# Substitutions in a minibinder for a Flavonifractor MarR-type protein

An arginine on one helix of the target, facing a cluster of acidic binder side chains, was the most distinctive residue of this site. The target was an HTH marR-type domain-containing protein from Flavonifractor, and the design was a 93-residue minibinder. All structures and statements about binding came from computed predictions, and none from measurement.

Target sequence: MSELRDLLVRYNRVYKETNEFYHHLARRFQLSDCAFWILYTLRESAAPCTQAELCAILCLSRQTINSAIQQLRRAGYLELLSAPDGKAGKPLVLTPAGQALAGETVDRVFALEEDALDRFTPEEREAFLALNQRYLTHLRRSADALLEDVPL

Starting binder: SLFRRILREFKEQAEAYAEENGLDEVEATAAYYRGLYYLKAAREDIDDEMAEEAEEGDESEEEREERRARLLRNALSGAMRMAQRAADLLRRS

That arginine, target Arg62, formed salt bridges with binder Glu44, Asp45 and Asp48. Binder helix 2 made most of the contacts, and helix 3 supplied the rest. Each round altered the parent sequence, meaning the best binder up to that point.

## 1. Tyr37 to Arg

Binder Tyr37, in helix 2, packed against target Ala56 and Cys59. Given arginine here, the model expected improved binding, and this variant became the parent sequence. Arg37 kept that packing and added a hydrogen bond to the Ala56 backbone, which probably outweighed repulsion from nearby target Arg140.

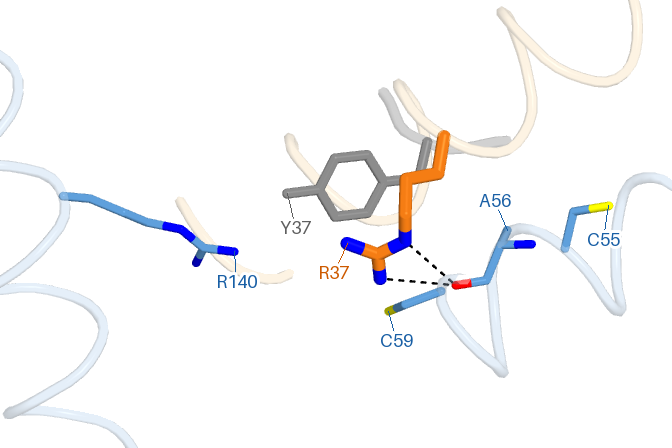
Tyr37 to Arg beside Cys55, Ala56, Cys59 and Arg140, with the old side chain gray, the new one orange and target residues blue. Only one of the repeated predictions is pictured each time, with dashes for its possible hydrogen bonds; a bond that most other predictions lack is treated as absent in the text.

## 2. Met82 to Arg

Binder Met82, in helix 3, rested on target Glu53 and Ile57. The arginine form was predicted to perform worse than the parent sequence and was discarded. Arg82 only grazed Glu53. Despite some new contacts elsewhere, binder Arg34 left target Ala56 and Ile57, and binder Arg37 left Cys59. This patch apparently preferred a nonpolar partner.

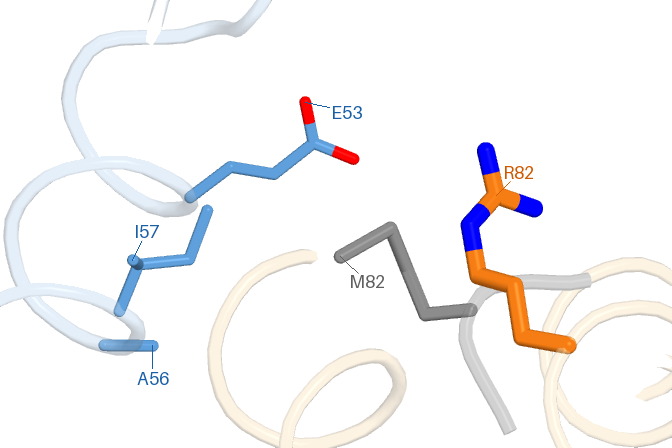
Met82 to Arg near target Glu53, Ala56 and Ile57.

## 3. Val26 to Thr

Binder Val26, in helix 2, lay against target Gln133 and Arg134. The threonine variant was modelled as roughly equivalent to the parent sequence and was not kept. Thr26 retained Gln133 but exchanged packing on Arg134 for a hydrogen bond to target Thr137, seemingly an even trade.

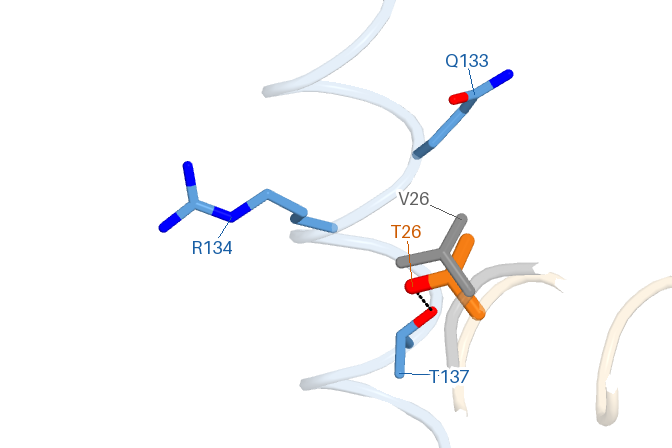
Val26 to Thr near target Gln133, Arg134 and Thr137.

## 4. Tyr38 to Trp

Binder Tyr38, in helix 2, covered target Ala52 and Glu53. In the tryptophan variant, the predicted interaction was greatly weakened, and the substitution was rejected. The complex could not be placed reliably, so crowding by the larger ring remained only a possible explanation.

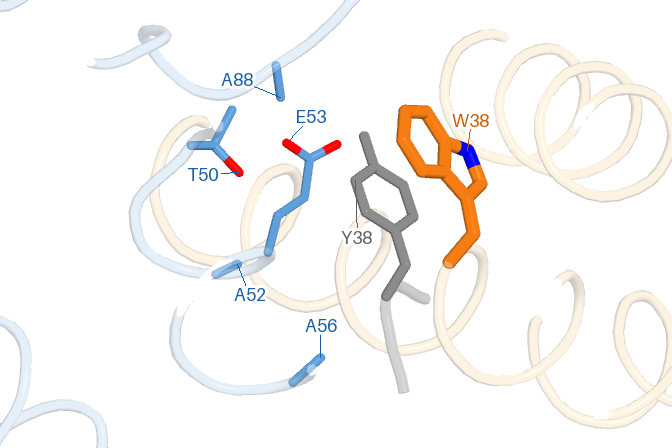
Tyr38 to Trp near target Thr50, Ala52, Glu53, Ala56 and Ala88.

## 5. Ala41 to Thr

Binder Ala41, in helix 2, fitted against target Ala52 and Cys55. Given threonine, the model expected sharply diminished binding, so alanine stayed. Thr41 met Ala52 and Glu53 as the binder shifted, costing binder Arg34 its packing on target Ala56 and Ile57, and Arg37 its packing on Cys59. There was probably little room beyond a methyl group.

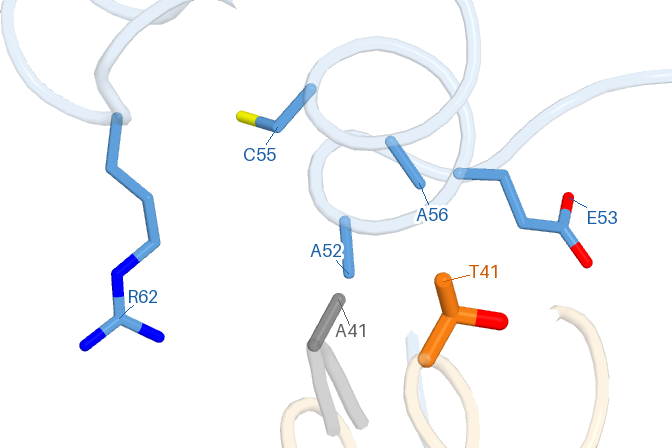
Ala41 to Thr near target Ala52, Glu53, Cys55, Ala56 and Arg62.

## 6. Thr29 to Ser and Arg34 to Ile

In binder helix 2, Thr29 hydrogen-bonded to target Thr137, while Arg34 lay across target Ala56 and Ile57. This form was predicted to outperform the parent sequence, and both substitutions were carried forward. Ser29 bonded to target Arg140 instead, and Ile34 kept the arginine's partners. Isoleucine plausibly suited that nonpolar surface better, but neither substitution was tested alone.

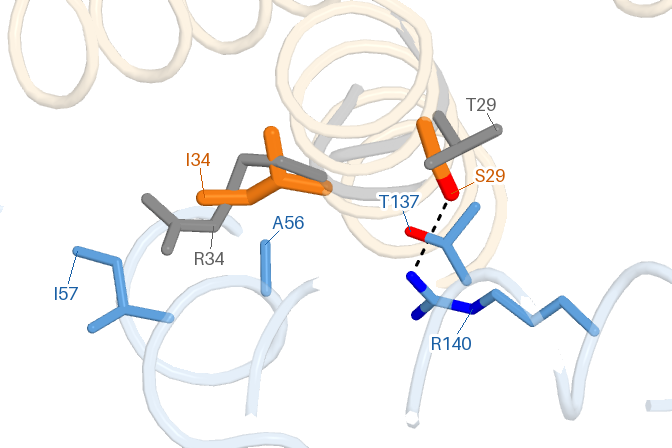
Arg34 to Ile and Thr29 to Ser near target Ala56, Ile57, Thr137 and Arg140.

## 7. Arg64 to Leu

Binder Arg64, in helix 3, had no persistent contact with the target. Set against the parent sequence, the leucine variant was a comparable binder in the prediction and was not adopted. Leu64 also stayed clear of the target, and new packing of binder Asn74 on target Gly86 brought no evident benefit.

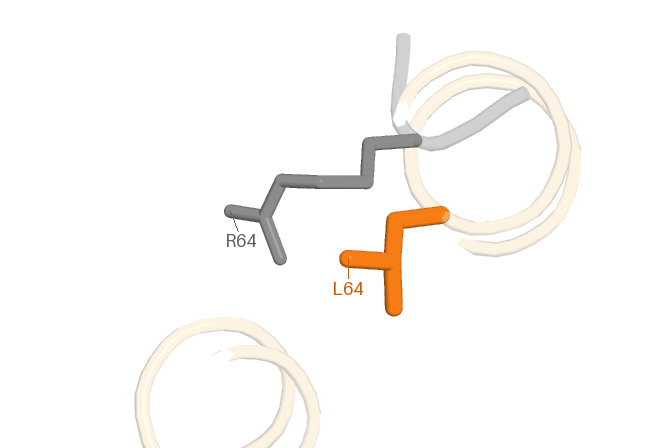
Arg64 to Leu, with no target residue near enough to be drawn.

## 8. Arg70 to Gln

Binder Arg70, further along helix 3, likewise lacked a stable target partner. In the glutamine variant, the computed interaction was essentially preserved, and the parent sequence stood. Gln70 found no partner either, suggesting that the charge here mattered little.

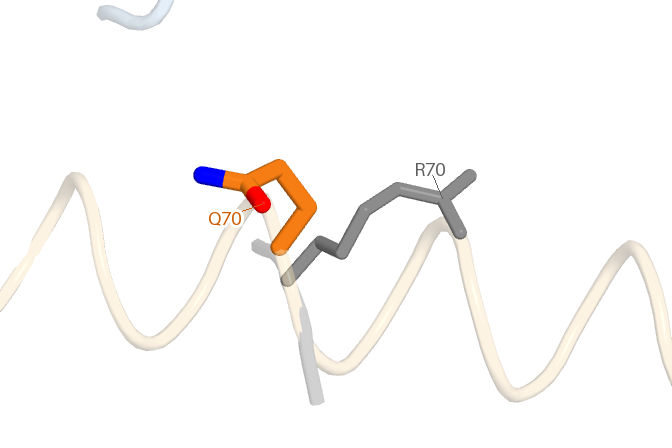
Arg70 to Gln, with no target residue within drawing range.

## 9. Val26 to Thr

Binder Val26, still touching target Gln133 and Arg134, was replaced again, now with Ser29 and Ile34 present. The model expected largely unaltered binding, and valine remained. Thr26 again packed on Gln133 and bonded to target Thr137, apparently offsetting the lost Arg134 contact and no more.

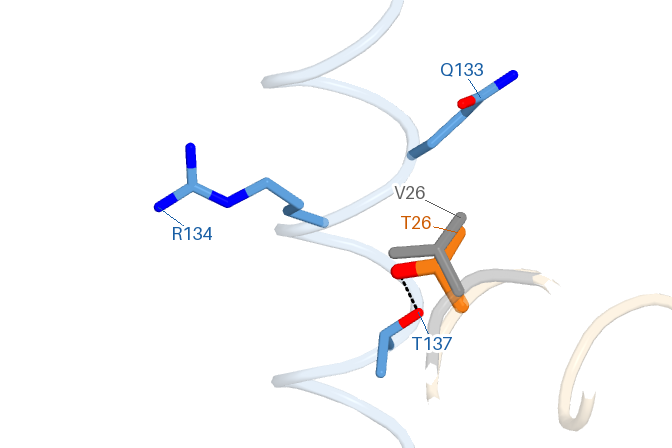
Val26 to Thr beside target Gln133, Arg134 and Thr137.

## 10. Ala42 to Asn

Binder Ala42, in helix 2, just brushed target Ala52. The asparagine form performed worse than the parent sequence in the prediction and was dropped. Asn42 made only glancing contact with target Ala52, Arg62 and Ala88, while Arg62 lost its salt bridge to binder Asp48 and its packing with Glu44. The polar amide may have disturbed that charged cluster.

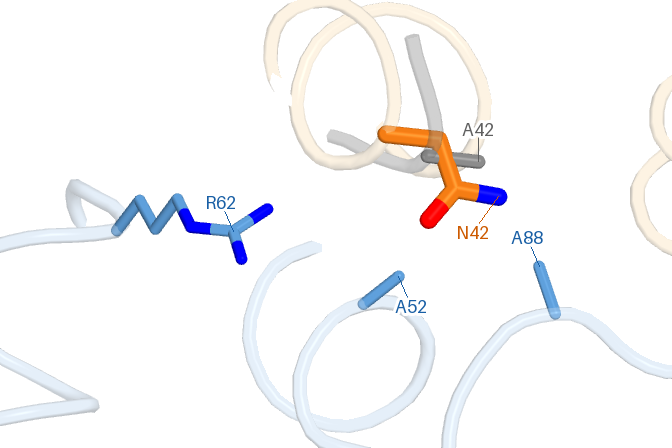
Ala42 to Asn near target Ala52, Arg62 and Ala88.

## 11. Gly78 to Asp

Binder Gly78, in helix 3, made no lasting target contact. The aspartate variant was a stronger predicted binder and replaced the parent sequence. Asp78 formed a salt bridge with Lys87 in a target loop, and binder Leu71 packed on the same lysine, although Ile34 lost target Ile57. The acid probably also eased repulsion between Lys87 and binder Arg81.

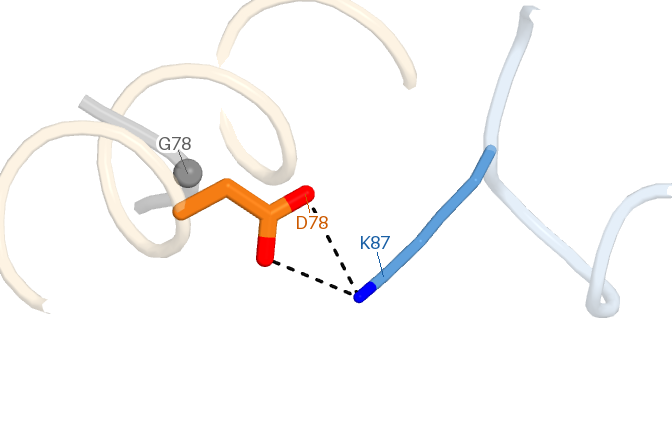
Gly78 to Asp beside target Lys87.

## 12. Ala41 to Leu, Glu44 to Asn and Leu90 to Ser

Binder Ala41 sat against target Ala52 and Cys55, Glu44 paired with target Arg62, and Leu90, in helix 3, skimmed target Gln133. In this variant, the modelled interaction was severely weakened, and no substitution was kept. Leu41 additionally reached target Ala56 and Arg62, Asn44 lost the salt bridge, and Ser90 hydrogen-bonded to Gln133. Crowding at position 41, as suspected in round 5, and the missing charge were plausible causes that could not be separated.

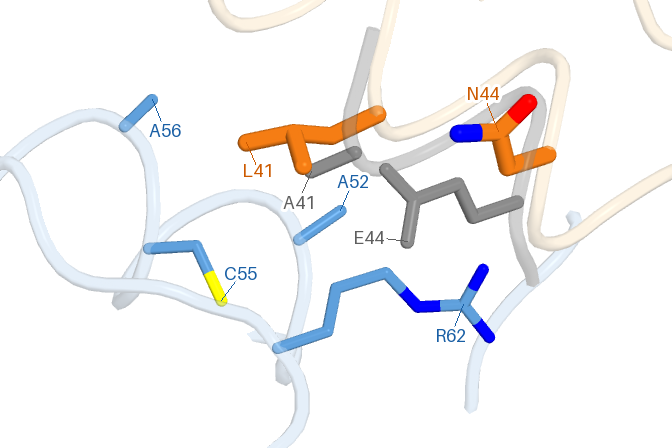
Ala41 to Leu and Glu44 to Asn near target Ala52, Cys55, Ala56 and Arg62.

## 13. Val26 to Thr, Glu49 to Leu and Arg70 to Gln

Binder Val26 contacted target Gln133 and Arg134, while Glu49, in helix 2, and Arg70 lightly touched target Ala88 and Gly86, respectively. Given all three substitutions, the model expected improved binding, and they entered the parent sequence. Thr26 bonded to target Thr137, Leu49 packed on Ala88, and Gln70 had no steady partner. The other two had been neutral in earlier backgrounds, which pointed to the nonpolar Leu49 contact, although it was never tested alone.

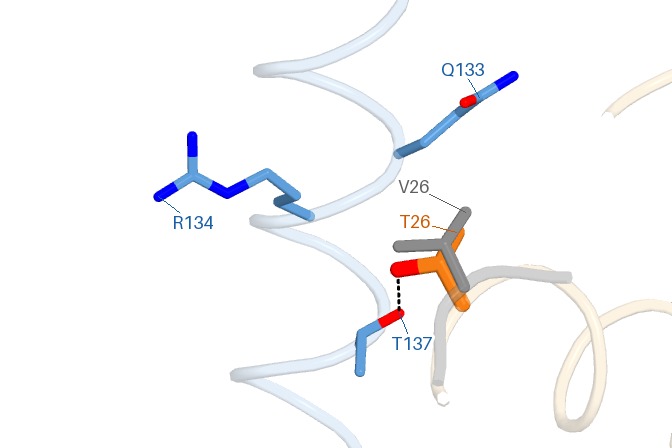
Val26 to Thr, one of this round's substitutions, near target Gln133, Arg134 and Thr137.

## 14. Arg37 to Val

Binder Arg37 packed on target Ala56 and Cys59 and hydrogen-bonded to the Ala56 backbone. The valine form was predicted to perform far worse than the parent sequence, so arginine stayed. Val37 kept only the Ala56 packing, and binder Met82 lost target Ile57. Valine presumably lacked the necessary reach, as well as a side-chain hydrogen-bond donor.

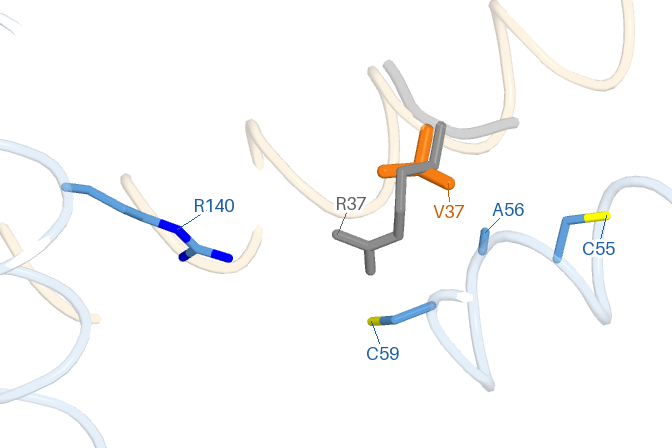
Arg37 to Val near target Cys55, Ala56, Cys59 and Arg140.

## 15. Glu25 to Trp, Arg37 to Lys and Glu44 to Gln

Binder Glu25, in helix 2, touched target Thr137 and paired with Arg141, binder Arg37 engaged Ala56 and Cys59, and Glu44 paired with Arg62. Set against the parent sequence, this variant was a much weaker predicted binder and was rejected. No dependable arrangement of the complex emerged. Removing the acidic partners of target arginines may have contributed, as may the shorter lysine, but no single substitution could be blamed.

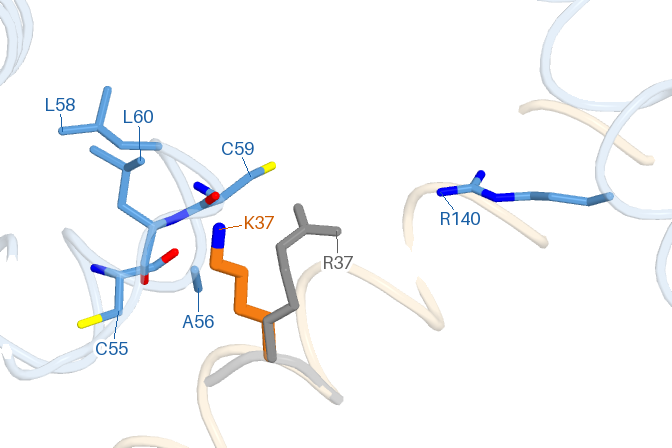
Arg37 to Lys, with the variant overlaid on the earlier design's pose, near target Cys55, Ala56, Leu58, Cys59, Leu60 and Arg140.

## 16. Ala42 to Val

Binder Ala42 made only marginal contact with target Ala52. In the valine variant, the predicted interaction was about the same, and alanine was retained. Val42 packed on Ala52, and binder Tyr33 gained contact with target Leu152. Together with round 10, this suggested that the position tolerated a modest nonpolar group better than an amide.

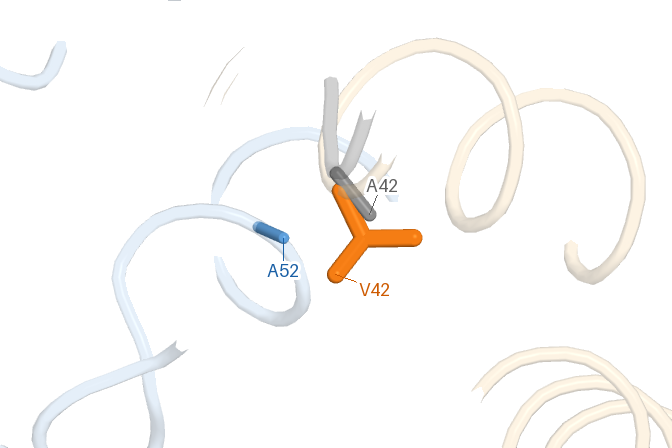
Ala42 to Val beside target Ala52.

## The best design and what the target favored

The best design, from round 13, carried Thr26, Ser29, Ile34, Arg37, Leu49, Gln70 and Asp78. It was predicted to bind far better than the starting design, with a confidently modelled interface.

Final binder: SLFRRILREFKEQAEAYAEENGLDETEASAAYYIGLRYLKAAREDIDDLMAEEAEEGDESEEEREERRAQLLRNALSDAMRMAQRAADLLRRS

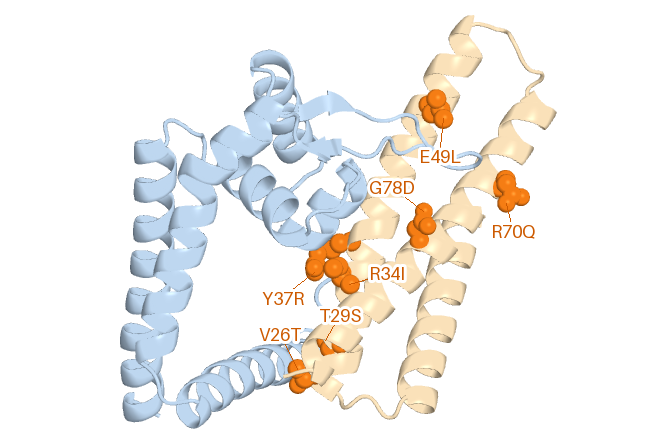
The final complex, with the target pale blue, the binder pale orange and side chains differing from the start as orange spheres.

The predictions favored a close fit along the target surface from Ala52 to Cys59: alanine at binder position 41, tyrosine at 38, a long, hydrogen-bonding arginine at 37 and methionine at 82. Nonpolar Ile34 and Leu49, and the small hydroxyl residues Thr26 and Ser29, belonged to improved combinations without individually demonstrated benefits.

Around this core, the favored design matched basic target residues with acids: Glu44, Asp45 and Asp48 for Arg62, Glu25 for Arg141, and Asp78 for Lys87, the last supported by a single substitution. The predictions disfavored enlarging binder positions 38 or 41, shortening 37, and placing arginine at 82 or asparagine at 42, as well as the combinations that removed the charge at 44.